Designing a minibinder against a DUF5085 domain-containing protein

The target was a DUF5085 domain-containing protein from Bacillota, possibly just one domain of it. Its site spanned a mix of hydrophobic and charged strand residues, several loops and a helical arginine.

Target sequence: MKIKRGPVVFNNVISAKARTDMNEWFHAAREFRNAIIKNGLYSTGPIIYQVANIDEAANEADYIFYVPVNRPVEMKDSGQFSFIELFEFPDVLIVRHADLEEDIEETYDILRECADAYTVKISEPFYNIYLDVYGDGMIDVFAPIVEEGSND

Starting binder, 87 residues: RVFVLIVKEIYDGDDVTTYAYLYDQKYDKTYEIPNFSSPNNIIDNPDYTIAYPYVSEDDDETYYFYWFSPKEDDPNILEKIIKLLSQ

Computed backbone of the complex, before any changes:
């Protein structure tokens, strides 16, 4: 396992919010991707997601999905969908979660420990880049490094 | 129509083993590319629109993901793409 540091940049990103069962989030993600295709758009990168407001008793959470697309899109503000012309993080910690059957929280803890060891602050919720590789999956998890205050 | 070229490089010392797959997003179907040589016949090809690859690196292996689309409809597009990638 190798933790890397660098930028993450995607252009022309559509985001979608959904509250869903944590075992079925990929169903919501697939529906979002299908909607993009139905509207005559092409994806140009992986789906990315964040997870917040976890309700363990109900096994539900708030998801924000991000899909890069081939052109700018004009969107009416619905609160559920947004367009981001430049989805840019100039400085992140990033690590691969190679086995989807393993608890991703263990990977998140590795990022937190790395941030502490290098004396940097990282923001949460983390971003999960979902990569499907011929029936296998993996997640590249990235955490933006928060700029320390402009005291200088 | 969107395709994803997936190139997996596995490192064992100085040796590199390469596998390549083509994902057809329209039909949600993945094909192994026989005799994969290089992505350049798509990257440098004016008949296709291609995004800068996403690269996932780890100690022993690297994945490259290329999202790309042909500019024109072609009923033989899948066969044409596989042929370009296996030269």
């Amino acid at each position: 396992m190798k933790i890397k540091r660098g930028p993450v940049v995607f252009n022309n990103v559509i985001s979608a919010k959904a509250r869903t069962d944590m075992n079925e989030w990929f169903h919501a993600a697939r529906e979002f991707r299908n909607a993009i295709i139905k509207n005559g758009l092409y994806s140009t990168g992986p789906i990315i997601y964040q997870v917040a407001n976890i309700d363990e008793a109900a096994n539900e959470a708030d998801y924000i999905f991000y899909v890069p697309v081939n052109r700018p899109v004009e969107m009416k503000d619905s609160g559920q969908f947004s367009f981001i012309e430049l989805f840019e993080f100039p400085d992140v910690l990033i690590v691969r979660h190679a086995d989807l059957e393993e608890d991703i929280e263990e990977t998140y803890d590795i990022l937190r420990e790395c941030a502490d060891a290098y004396t940097v602050k990282i923001s949460e919720p983390f971003y999960n880049i979902y990569l499907d590789v011929y029936g296998d999956g993996m997640i590249d998890v990235f955490a933006p490094i928060v700029e320390e205050g402009s005291n200088d | 129509r969107v395709f994803v070229l997936i190139v997996k490089e596995i490192y064992d010392g100085d040796d590199v083993t390469t596998y390549a797959y083509l994902y057809d997003q329209k039909y949600d179907k993945t094909y192994e590319i026989p005799n994969f040589s290089s992505p350049n016949n798509i990257i440098d090809n004016p008949d296709y629109t291609i995004a800068y690859p996403y690269v996932s690196e780890d100690d022993d292996e690297t994945y490259y993901f290329y999202w790309f689309s042909p500019k024109e409809d072609d009923p033989n597009i899948l066969e044409k793409i596989i042929k370009l990638l296996s030269q």

All effects on binding described here, like the structures, came from a prediction model and were not measured in a laboratory. Each round made substitutions in the best design so far, called the baseline, and was compared with it.

1. D28→N/Y54→M. Binder D28, in strand 3, had no steady partner, while Y54, in strand 5, lay against target F10, I129 and L131 and hydrogen-bonded to D140. Here the pair sharply lowered predicted binding and was dropped. The variant could not be placed reliably on the target. Methionine has neither ring nor hydroxyl, which may have cost both packing and the hydrogen bond.

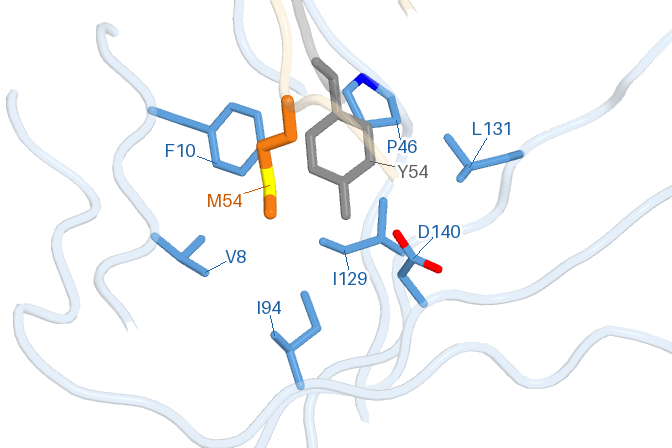
Y54→M overlaid on the earlier pose, with the old side chain gray, the new one orange and target residues, including F10, I129, L131 and D140, blue. In every panel, a dashed line is a polar contact in that particular model; a bond that most other predictions lack is treated as absent in the text.

2. Y21→E/D28→N. Binder Y21, in strand 2, rested on target Y134, and D28 had no steady contact. The predicted result was probably no real difference in affinity, so the baseline stayed. E21 still touched target Y134 and bonded to its backbone, perhaps offsetting the lost ring, while N28 grazed target R30 and D132. Tolerance of D28→N here pointed to Y54→M as the likelier cause of the loss in round 1.

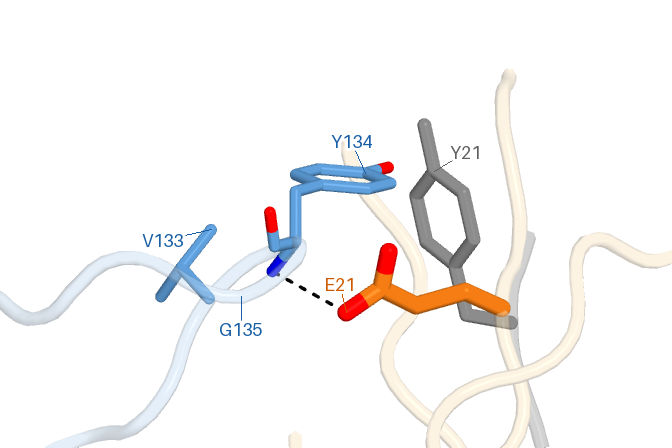
Y21→E beside target V133, Y134 and G135.

3. R1→L/D59→G. Both binder loop residues made only glancing contact, R1 with target Y42 and D59 with target M1 and K2. This variant's modelled binding was on par with the baseline's, and it was not kept. L1 settled on target T44, G59 had no lasting contact, and gains and losses elsewhere seemed to cancel.

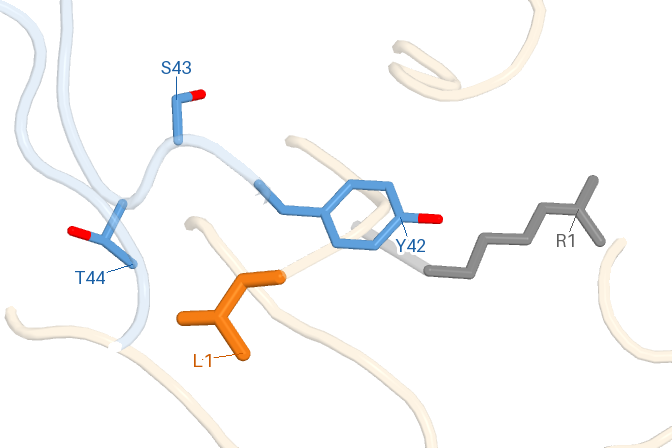
R1→L near target Y42, S43 and T44, with the old binder overlaid on the new pose.

4. Y54→K/S69→T. Binder Y54 covered the hydrophobic patch of target F10, I129 and L131, and S69, in strand 6, touched target Y42. Here the substitutions greatly reduced computed binding and were discarded. No dependable bound structure emerged. A charged lysine plausibly suited that patch poorly, though T69 may have contributed.

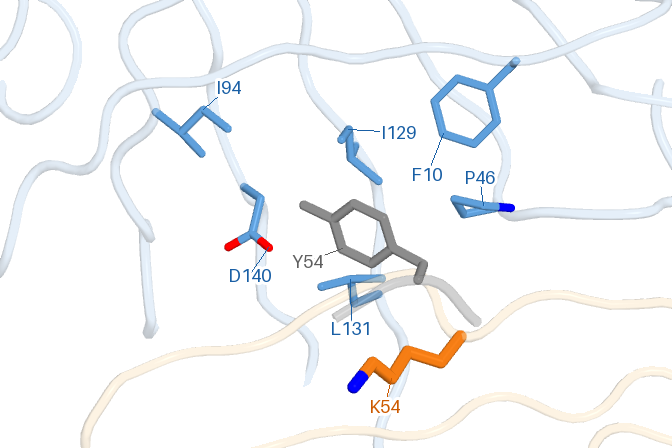
Y54→K with target F10, I129, L131 and D140.

5. E57→Q/S69→P. Binder E57, in strand 5, lay against target K4, and S69 against target Y42. The prediction read as a probable loss in affinity, leaving the baseline unchanged. Both new residues kept those partners, but binder D58 lost its bond to the backbone of target K2. Removing a negative charge near the target's lysines, or putting proline in a strand, could have been responsible.

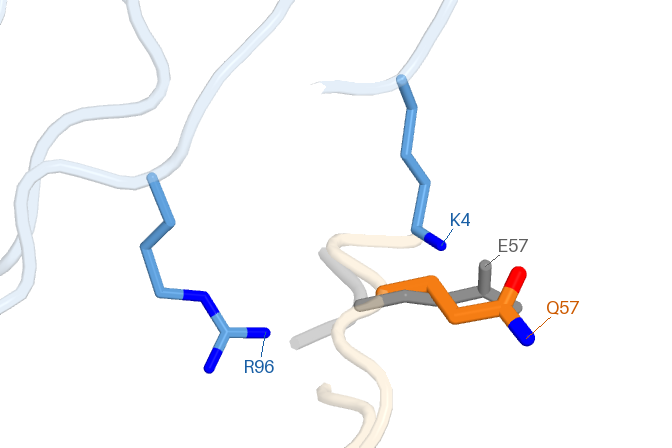
E57→Q with target K4 and R96.

6. S56→F/Y63→M. Binder S56, in strand 5, hydrogen-bonded to target R96 and D140, while Y63, in strand 6, contacted target R96, V133 and M138. This variant's predicted binding was weaker than the baseline's, and it was set aside. F56 spread over target K4, I94, R96 and D140 without the serine's bonds, M63 kept only target V133 and M138, and binder E61 lost its salt bridge to target R96. Added bulk apparently could not replace that polar network.

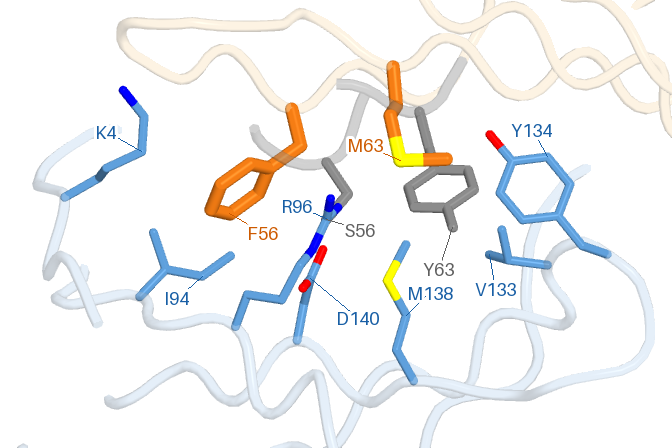
S56→F/Y63→M among target I94, R96, V133, M138 and D140.

7. Y63→F/S69→F. Binder Y63 sat on target R96, V133 and M138, and S69 on target Y42. Here the pair raised predicted binding and became the baseline. F63 kept the same partners, F69 had no steady contact, and binder Q25 gained contact with target Y42 and a bond to the S43 backbone. Shedding a hydroxyl beside hydrophobic residues may have helped, but neither substitution was tested alone.

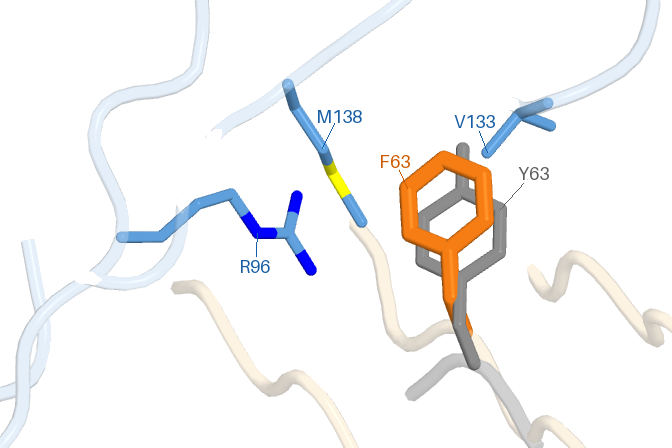
Y63→F with target R96, V133 and M138.

8. Y52→V/Y54→L. Binder Y52, in a loop, leaned on target F10 and P46, while Y54 met target I129 and L131 and bonded to D140. The model suggested a probable loss in affinity, and the baseline stood. V52 kept only target F10. L54 touched target P46, I129 and L131 but could not bond to D140, suggesting that hydrophobic contact alone was insufficient.

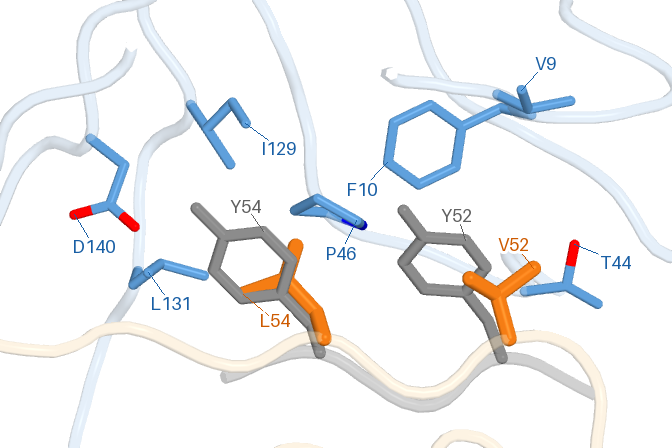
Y52→V/Y54→L with target F10, P46, I129, L131 and D140.

9. Y52→N/E61→D. Binder Y52 rested on target F10 and P46, and E61, in strand 6, held target R96 through a salt bridge and a backbone hydrogen bond. This variant's computed binding was stronger than the baseline's, and both substitutions were carried forward. N52 still touched target F10 and bonded to both the side chain and backbone of T44, while binder D61 retained the salt bridge. The new bonds offered a plausible explanation, although D61's share was unknown.

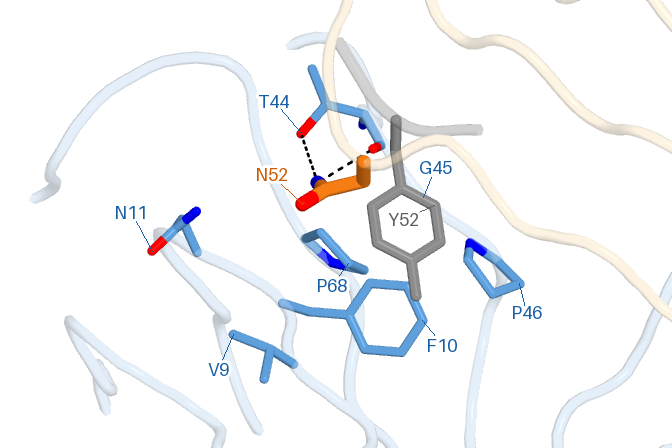
Y52→N with target F10, N11, T44 and P46.

10. Y54→E/D59→N. Binder Y54 contacted target I129, L131 and D140, and D59 now touched target M1 and bonded to its backbone. Here the changes cut predicted binding steeply and were rejected. The model found no trustworthy placement. Glutamate would have put a negative charge beside target D140 and its hydrophobic neighbours, a likely mismatch.

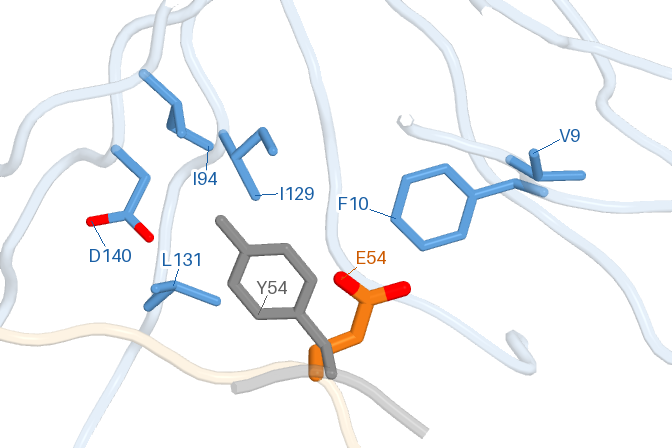
Y54→E overlaid on the earlier pose, with target F10, I129, L131 and D140.

11. N52→S/Y54→S. Binder N52 engaged target F10 and T44, and Y54 engaged target I129, L131 and D140. The prediction indicated a probable large loss in affinity, so neither was kept. The binder shifted, with S52 making no steady contact and S54 only brushing target F10 and P46. The serines were presumably too short to reach the former partners.

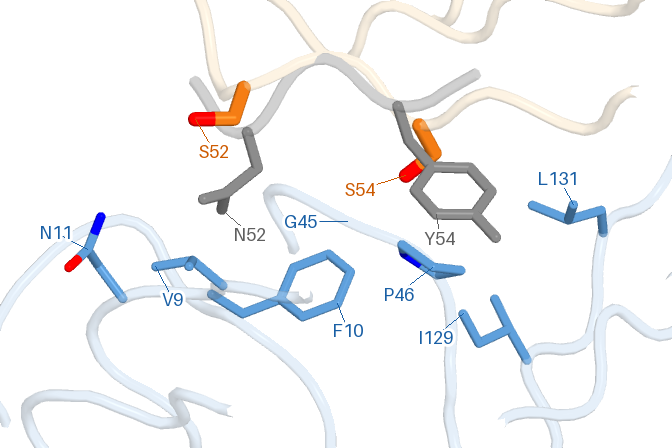
N52→S/Y54→S with target F10, N11, P46, I129 and L131.

12. Q25→E/S56→F. Binder Q25, in a loop, touched target Y42 and bonded to the side chain and backbone of S43, while binder S56 bonded to target R96 and D140. This variant's modelled binding was far weaker than that of the baseline, which remained. In a shifted pose, E25 formed a salt bridge with target R33, and F56 lay on target I94, R96 and D140. Losing hydrogen bonds in both places probably outweighed these additions.

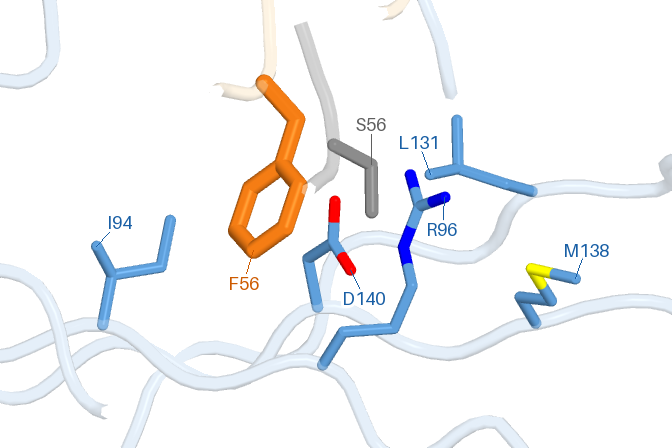
S56→F with target I94, R96 and D140.

13. F63→I/W67→N. In binder strand 6, F63 contacted target R96, V133 and M138, and W67 covered target T44, G45 and P46. Here the pair improved predicted binding and was adopted. I63 kept target V133 and M138, N67 bonded to the backbone of target T44 and G45, and binder Y54 regained target F10. A small amide may have suited that loop's backbone better than a bulky ring, though the two effects were not separated.

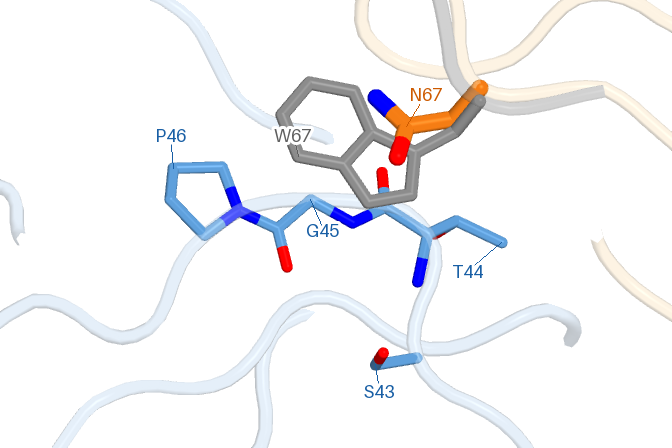
W67→N beside target S43, T44, G45 and P46.

14. Q25→E/I63→F. Binder Q25 engaged target Y42 and S43, and I63 lay on target V133 and M138. The computed result was probably a loss in affinity, and the baseline held. E25 traded its bonds to target S43 for a salt bridge with target R33. F63 regained target R96, but binder I6 and Y21 lost target V133, and binder N67 lost its bond to target G45. Either substitution could have disturbed the fit.

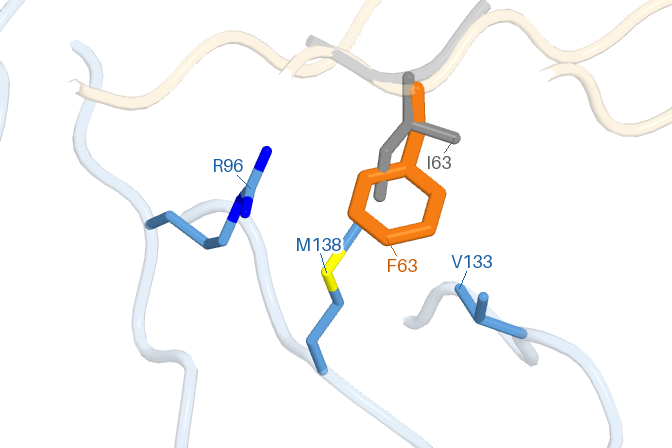
I63→F with target R96, V133 and M138.

15. Q25→V/I63→P. Binder Q25 bonded to target S43 beside Y42, while I63 touched target V133 and M138. This variant's predicted binding was much weaker than the baseline's, and it was dropped. No reliable complex was obtained. Valine cannot make glutamine's side-chain bonds, and proline may have distorted strand 6.

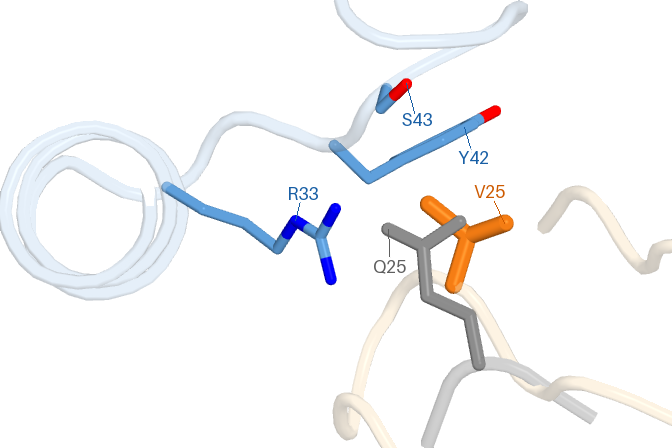
Q25→V with target R33, Y42 and S43.

16. Y54→I/E57→K. Binder Y54 contacted target F10, I129, L131 and D140, and E57 formed salt bridges with target K2 and K4. The model pointed to a probable large drop in affinity, and the baseline was retained. I54 touched only target F10 and P46. K57 lay against target K4 with a backbone hydrogen bond but no salt bridges. Lost tyrosine contacts and the reversed charge may both have mattered.

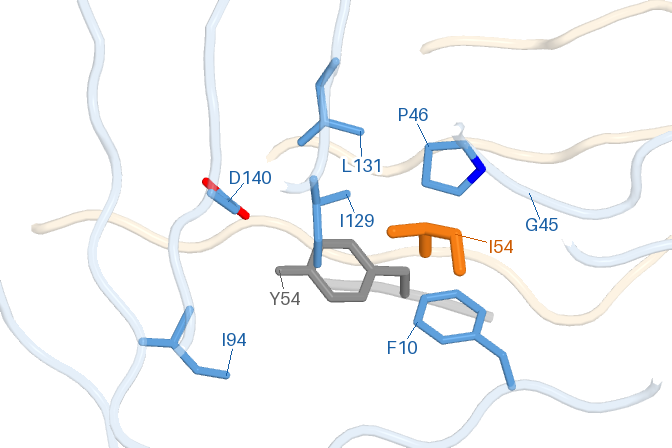
Y54→I with target F10, P46, I129, L131 and D140.

The best design came from round 13 and carried Y52→N/E61→D/Y63→I/W67→N/S69→F relative to the start. Its predicted binding was far stronger than the starting binder's, and its interface was modelled with confidence.

Final sequence: RVFVLIVKEIYDGDDVTTYAYLYDQKYDKTYEIPNFSSPNNIIDNPDYTIANPYVSEDDDDTIYFYNFFPKEDDPNILEKIIKLLSQ

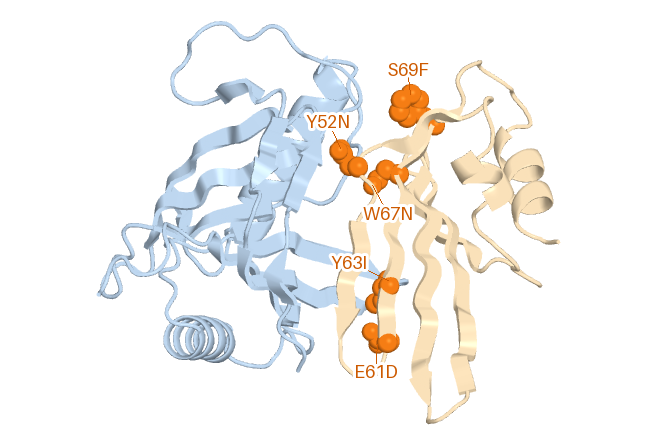
The whole final complex, with the target pale blue, the binder pale orange and side chains that differ from the start as orange spheres.

Although substitutions always came in pairs, the predictions most consistently favored tyrosine at binder position 54, with its ring on target F10, I129 and L131 and a hydrogen bond to D140. Every variant replacing it fared worse. They also favored a small polar residue at binder 56 for target R96 and D140, and acidic residues at binder 57 and 61 for target K2, K4 and R96. Hydrophobic binder residues I63 and F65 covered the area around target V133, while amides at binder 25, 52 and 67 bonded to the target's S43–G45 loop. Binder positions 1, 21, 28 and 59 appeared more tolerant. The predictions argued against phenylalanine at binder 56, losing the acid at 57 or the glutamine at 25, and proline in strand 6.